Redesigning a three-helix minibinder for a Clostridium FliH/HrpE-type protein

The chemical problem at this site is a mixed surface. The target offers a long greasy strip, built from helices and lined with leucine, isoleucine, valine and phenylalanine, but acids and bases sit along its edges. A binder has to bury oily side chains against the strip without stranding polar groups there, and it has to meet the charged rim with charges of the opposite sign. The target is a flagellar assembly protein FliH/type III secretion system HrpE domain-containing protein from Clostridium. Every structure and every effect on binding described here is computed, not measured in an experiment.

Target sequence: MQSSYKVIKKNYAISEGNTEIKTDFVIPKEILSNEDSDNTELNSFEKIGAGIIENAQRESKKIIYNAYESAKIIENDAKEMGFKVGYDEGQDIGYQEGYDKGFNEGKIKGNEIVENANFMLFQAKEEYNKFLKEKDLQFRNLVITTVETILKREVNYPEALNELIFETLEEEKRERTFIIKCNSNHYPAIEGEILNFKNKLAFRGEIFVIEDPMLDDGTVIIEKDRGNTTLSIEYSIEKLKEILMEQN

Starting binder, 71 residues: MSRSEREERLTRQAEEFLTQLYELAEQPISDDEFARRLEEIVEQALRNGMSPFKIILVIMVFVSYIIRRRR

Co-folded model of the target and the binder:
Amino acid sequence: MQSSYKVIKKNYAISEGNTEIKTDFVIPKEILSNEDSDNTELNSFEKIGAGIIENAQRESKKIIYNAYESAKIIENDAKEMGFKVGYDEGQDIGYQEGYDKGFNEGKIKGNEIVENANFMLFQAKEEYNKFLKEKDLQFRNLVITTVETILKREVNYPEALNELIFETLEEEKRERTFIIKCNSNHYPAIEGEILNFKNKLAFRGEIFVIEDPMLDDGTVIIEKDRGNTTLSIEYSIEKLKEILMEQN
Amino acid sequence: MSRSEREERLTRQAEEFLTQLYELAEQPISDDEFARRLEEIVEQALRNGMSPFKIILVIMVFVSYIIRRRR
């Protein structure tokens, strides 16, 4: 369909319908004005010519009107189709872009959440291990300090070494002579038990107790044929500390 | 008393002492109260004739067990 408002106007000025289209071929009246009989015949030709032109003008206006109506329909249909196609394409593109954007943003945020969670787990594990180590150390210190305080106090009483001495003598029965060296604090308690030690062990040798003022409370030296044994409560506490605390 | 009988009595003393330590460790008490009760338990073991060396050995077992259990 080729009809347009402007094309119709260019083609014989028909496009305006009510226009001053100058296709009226006006035979000048001055050329034909002289003649009564000519005038009658000329009027008939002019009347026929005017009728032909008038019919042509009416047909032209009808063609232009129909073209105009067709153009309006085409224009409206094109607008409706253009809107529908543009809407559908925009909806499809918008959906896909929104989907892709949401997926990518979700993926990025999800990765950040996982990374943050892993970092938090790592931090929590480090803090838990540190807490366990600190609590283990505090517990060891509490027990060691408490036991040390008690045992250092107990070395001050005279009988503190008696059972330890007895156990040592019991393990070394093949010796013929024991010399027990202790300080003045322990001496009376140890000497007072010598006969009892000999009787319990059925020991036939000799056990002597010698005072040595250079020895600390809680220390005894047992001299025997095969060497010396030194027993010290304070030394034993230090060994306990070494064993329990050295893993730091 | 024979050596075997004395060894059984001392082993029973050590087991009782260790049991008291385990029971103490299960109590929800402050460090000050724990220390006070630990002192009482150790003093009782000394009065019952348990040597300081045996007390130290039992304490080592006790501490090792509690540390493993808290991990």

All target residues named below are numbered 132 or higher, and all binder residues 71 or lower. The starting binder is modelled as three helices. Helix 1 places R6 against the target's F166 and E170. Helix 2 runs F34, L38, V42 and L46 along the target's F139, V143, I150 and L151, with E39 and E43 both pairing with R153. Helix 3 adds F53, I56, M60, F62 and V63, which reach the target's L164, S236, L240, F139 and L244 in turn. Each round below tests its changes on the running best, which at first is this starting design.

Round 1 makes two changes, S to A at position 51 and R to G at position 70. Together they are predicted to impair binding, so the starting design remains the running best. S51 lies in the loop before helix 3 and lightly touches the target's E167; A51 lightly touches E163 instead. R70, near the end of helix 3, brushes L132 and F139, while G70 has no side chain and reaches nothing. F53 also loses its packing on S236. The likely cost is the lost reach of arginine, though the pair cannot be separated.

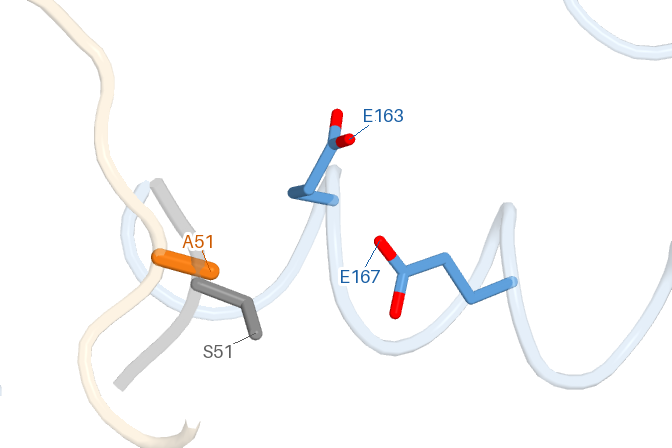
S to A at position 51, near the target's E163 and E167, with the old side chain in gray, the new one in orange and target residues in blue. The close-ups each come from a single predicted structure, whose polar contacts are dashed; some don't hold up in repeat predictions, and the text doesn't count them.

Round 2 changes I to A at position 56, in the middle of helix 3. The modelled interface deteriorates, and the running best is unchanged. I56 packs against the target's L151 and S236. The variant's placement on the target is too uncertain to list new contacts, but alanine is much smaller than isoleucine and probably leaves part of this greasy spot unfilled.

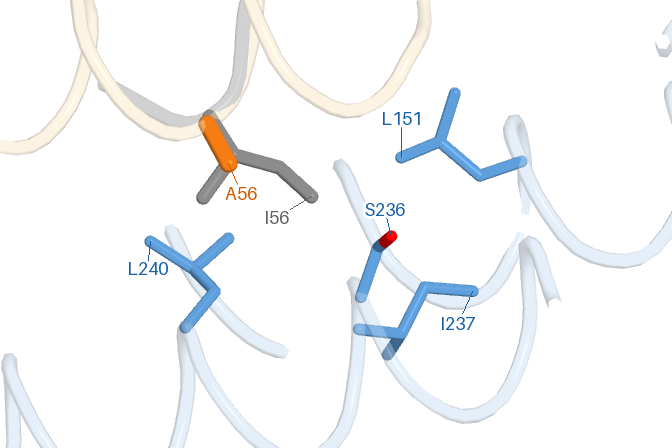
I to A at position 56, with the target's L151, S236, I237 and L240.

Round 3 pairs A to E at position 35 with E to G at position 39, both on helix 2. The predicted effect is positive, and this design becomes the running best. A35 only grazes the target's L142 and T146, whereas E35 packs against both. E39 gives up its packing on I150 and its salt bridge with R153, leaving G39 with light touches on T146 and I150. Nearby, E43 still pairs with R153 and now packs on I150 too, and R3 gains a salt bridge with E170, although E7 comes close to that same acid. Perhaps the longer side chain at 35 and the duplicate acid at 39 explain the balance, but the two changes are not tested apart.

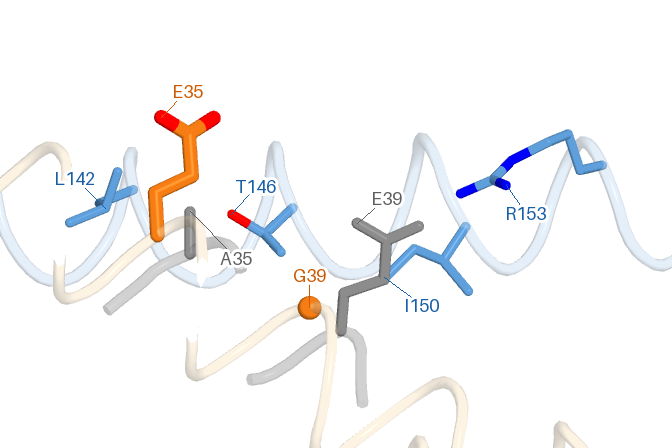
E to G at position 39 and A to E at position 35, with the target's L142, T146, I150 and R153.

Round 4 changes L to Y at position 46, near the end of helix 2. It is predicted to be strongly damaging and is not carried forward. L46 packs against the target's L151 and the side chain of E154. No reliable placement emerges for Y46, so its contacts cannot be read; a plausible reason is that the larger ring, with its polar hydroxyl, suits a leucine-sized greasy space poorly.

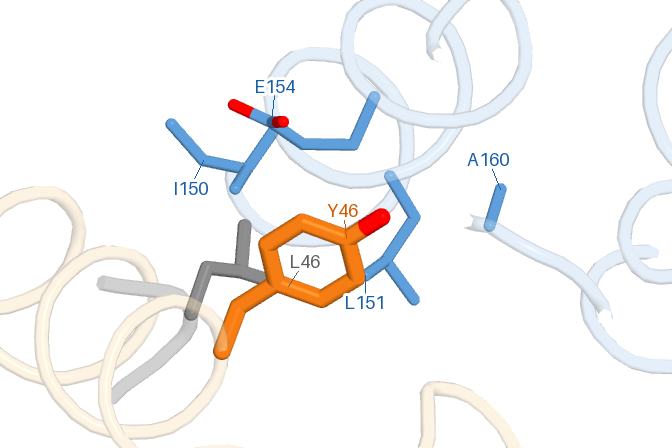
L to Y at position 46, with the target's I150, L151, E154 and A160.

Round 5 changes M to I at position 60, on helix 3. The modelled interface improves, and I60 joins the running best. Both side chains are greasy, and both pack against the target's L240 and I243. Since the contacts are the same before and after, they do not explain the gain; the more compact shape of isoleucine may simply suit the spot.

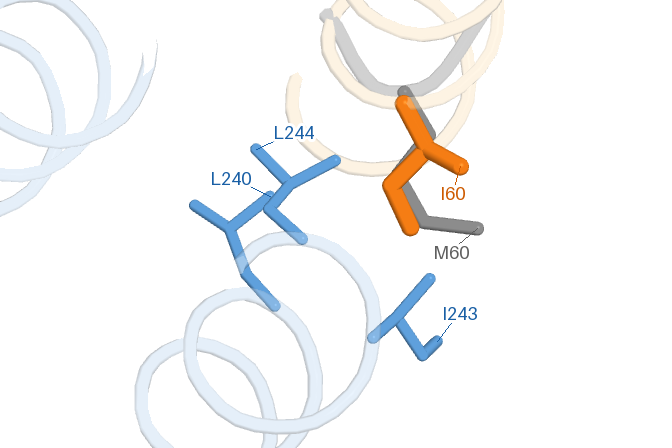
M to I at position 60, with the target's L240, I243 and L244.

Round 6 combines L to F at position 10, F to N at position 34 and L to F at position 38. The set is predicted to impair binding, and the running best stands. On helix 1, L10 lightly touches the target's E163, and F10 loses even that. On helix 2, F34 packs on F139 and L142, while N34 manages only light touches on K135 and L142. F38 keeps V143 and T146 and adds L142. Elsewhere, L46 loses L151, and E43 comes near E154, another acid. Placing polar asparagine where an aromatic ring met greasy residues is a likely part of the cost, though the round cannot isolate it.

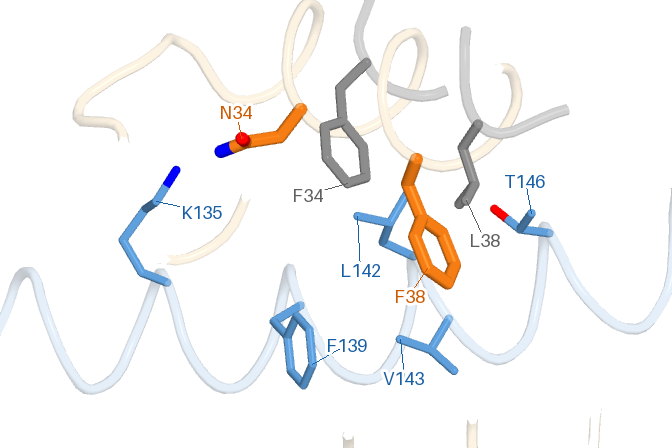
L to F at position 38 and F to N at position 34, with the target's K135, F139, L142, V143 and T146.

Round 7 changes V to M at position 63, on helix 3. It is predicted to be tolerated, with no real difference, so V63 stays in the running best. V63 packs on the target's F139, V143 and L244; the longer M63 keeps all three and adds R140. Meanwhile I59 loses its packing on V143. The gain and the loss may roughly cancel.

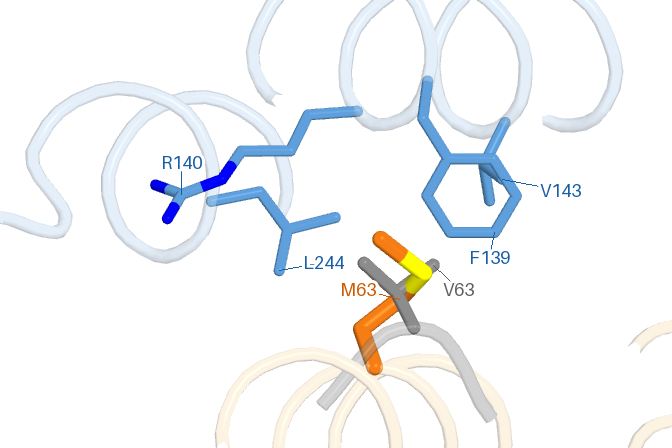
V to M at position 63, with the target's F139, R140, V143 and L244.

Round 8 changes I to V at position 67, toward the end of helix 3. Predicted binding is essentially level, and the running best keeps I67. That residue lies against the target's D136 and R140, and V67 retains only R140. Both side chains are greasy and differ by one carbon, which fits a small effect at this charged edge.

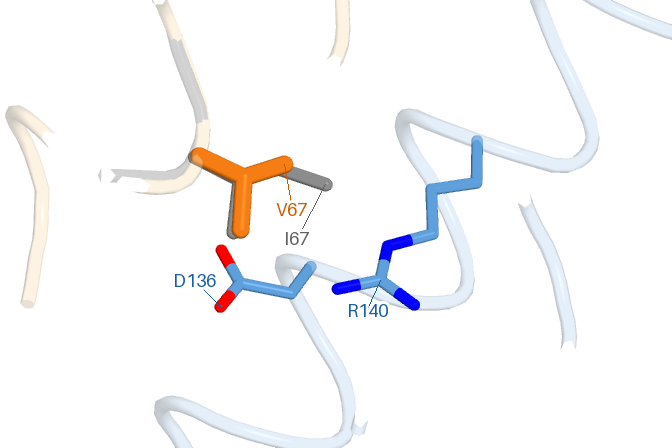
I to V at position 67, with the target's D136 and R140.

Round 9 changes F to L at position 62, on helix 3. The predicted effect is strongly negative, and the change is dropped. F62 packs on the target's F139, while L62 finds no lasting contact. R6 also loses its salt bridge with E170, and I59 its packing on V143. Leucine is smaller and lacks an aromatic ring, so it probably cannot replace phenylalanine against F139.

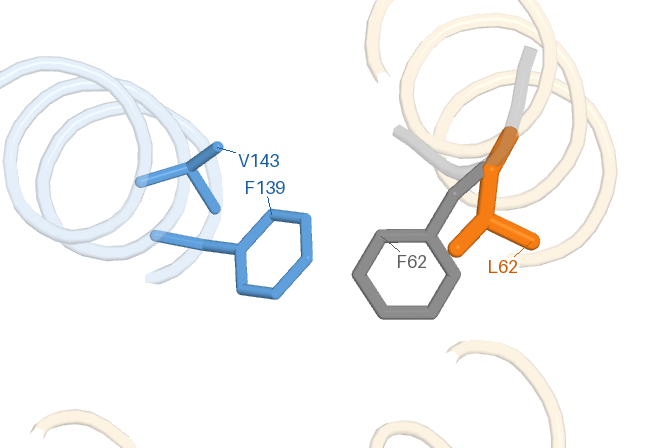
F to L at position 62, with the target's F139 and V143.

Round 10 makes three changes on helix 3: K to H at position 54, V to G at position 63 and I to T at position 67. The modelled interface deteriorates, leaving the running best in place. K54 has no lasting contact, and H54 lightly touches the target's E167. V63 loses its packing on F139 and V143, as G63 only brushes L244. T67 leaves D136 and R140 for Q247. New packing by I55 on L151 and by I56 on I233 does not make up the difference, and R6 loses F166. Stripping the greasy side chain from position 63 is a reasonable suspect, but only a suspect.

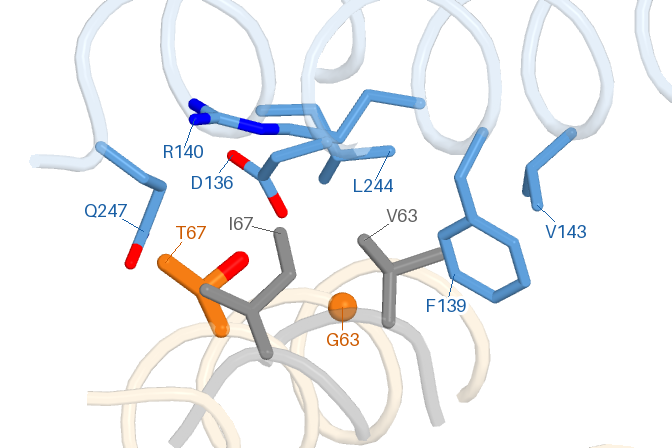
I to T at position 67 and V to G at position 63, with the target's D136, F139, R140, V143, L244 and Q247.

Round 11 brings together F to V at position 34, I to L at position 56 and F to I at position 62. The combination is predicted to be severely damaging, and the running best does not move. In that running best, F34 and F62 both pack on the target's F139, with F34 also on L142, and I56 meets L151, S236, I237 and L240. The variant cannot be placed with confidence, so its own contacts stay unknown. Losing two aromatic rings beside F139 may account for much of the damage.

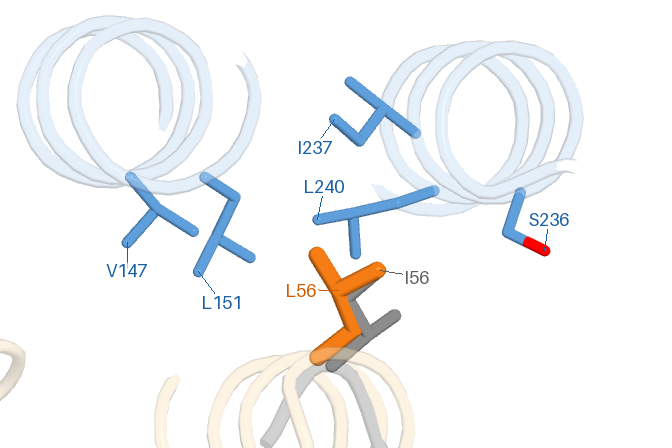
I to L at position 56, with the target's V147, L151, S236, I237 and L240.

Round 12 pairs V to M at position 42 with I to L at position 56. Binding is predicted to weaken, and neither change is kept. On helix 2, V42 packs on the target's I150, and M42 reaches V147 and L151 as well. L56 keeps all four of I56's partners, while I59 loses V143. On contacts alone the pair looks at least as good as before, so the contacts do not explain the result.

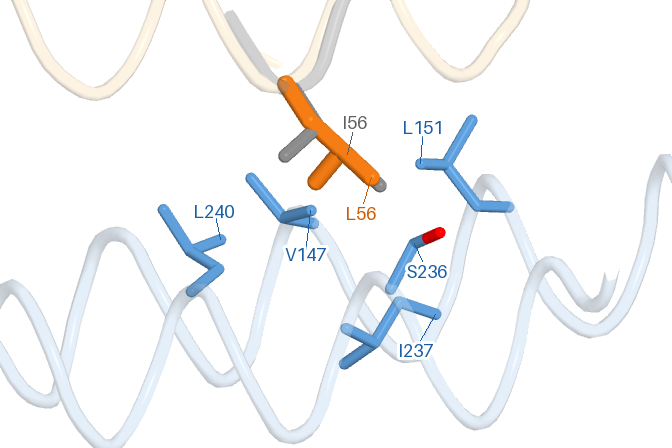
I to L at position 56 in the pair with M42, with the target's V147, L151, S236, I237 and L240.

Round 13 joins L to T at position 38, L to W at position 46 and K to Y at position 54. The modelled interface deteriorates badly, and the running best holds. L38 packs on the target's V143 and T146, L46 on L151 and E154, and K54 on nothing lasting. The new side chains have no trustworthy placement. Threonine is smaller and more polar than leucine, and tryptophan much bulkier, so either could disturb the greasy strip; the round does not say which does.

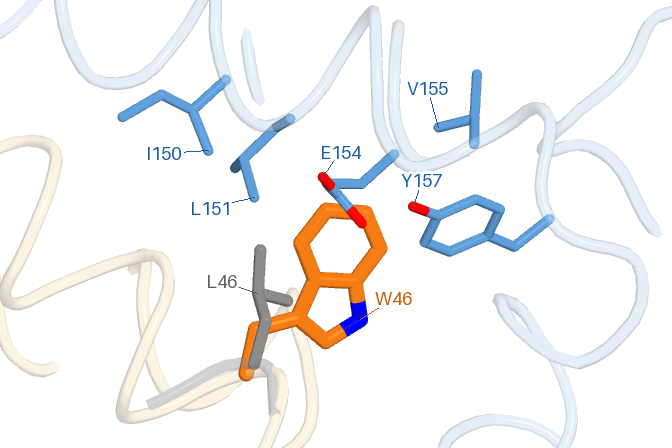
L to W at position 46, laid onto the earlier design's pose, with the target's I150, L151, E154, V155 and Y157.

Round 14 combines V to I at position 42, F to L at position 53 and S to N at position 64. The set is predicted to be advantageous and becomes the running best. I42 keeps the target's I150 and adds V147. L53 still packs on L164, as F53 did. S64, on helix 3, trades its hydrogen bond to Q247 for light touches by N64 on L244 and Q247. S51 gains a hydrogen bond to E167, while I59 loses V143. The extra carbon of isoleucine at 42 may help cover the strip, but credit belongs to the set.

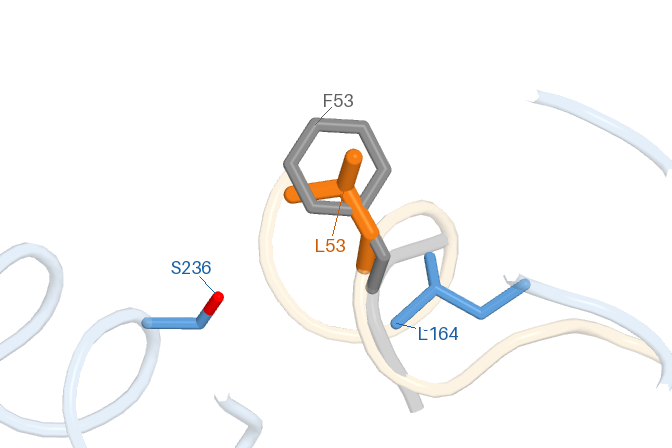
F to L at position 53, with the target's L164 and S236.

Round 15 changes R to N at position 71, the binder's last residue. It is predicted to be neutral, so the running best keeps R71. R71 sits near the target's R140, a like charge, and N71 instead lightly touches L132 and D136. Removing a repulsion might be expected to help, yet no gain is modelled, and the contacts do not show why.

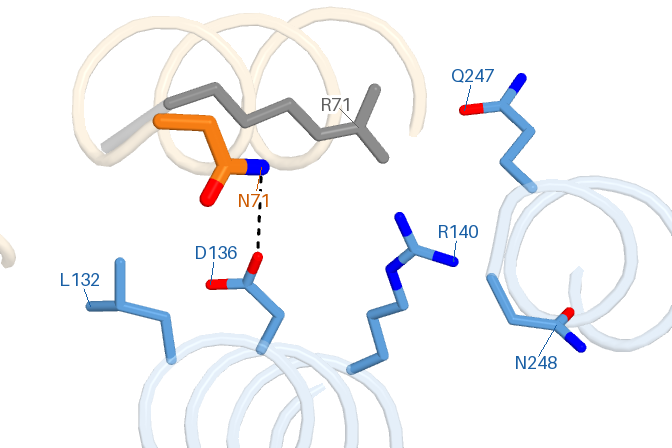
R to N at position 71, with the target's L132, D136, R140, Q247 and N248.

The overall best is therefore the design from round 14, predicted to bind far better than the starting one. It carries E35, G39, I42, L53, I60 and N64.

Final binder: MSRSEREERLTRQAEEFLTQLYELAEQPISDDEFERRLGEIIEQALRNGMSPLKIILVIIVFVNYIIRRRR

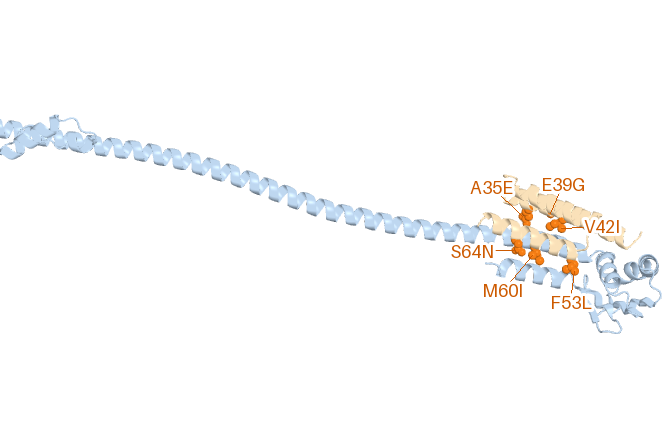
The whole final complex, with the target in pale blue, the binder in pale orange and the side chains that differ from the start as orange spheres.

What this target wants, as far as the predictions go, is a continuous greasy face with charges kept to its rim. Beside the target's F139, they favor phenylalanine at 62, where leucine alone is strongly damaging, and probably at 34, where asparagine and valine appear only in losing sets. Position 46 favors leucine over tyrosine, and tryptophan does no better within its set. Position 56 favors isoleucine: alanine alone is worse, and leucine appears only in losing combinations. Position 60 favors isoleucine over methionine, next to L240 and I243.

Other positions are more forgiving or less certain. Position 63 accepts valine or methionine, while glycine is suspect; position 67 accepts isoleucine or valine. Isoleucine at 42 and leucine at 53 belong to an improving set, as does glutamate at 35, so each is favored without being proven alone. At the rim, the final model pairs R6 with E163 and E170, E43 with R153, and K54 with E167. The predictions caution against shrinking or over-enlarging side chains in the greasy core, and against putting polar ones there. They also show that a longer list of contacts does not guarantee a better design.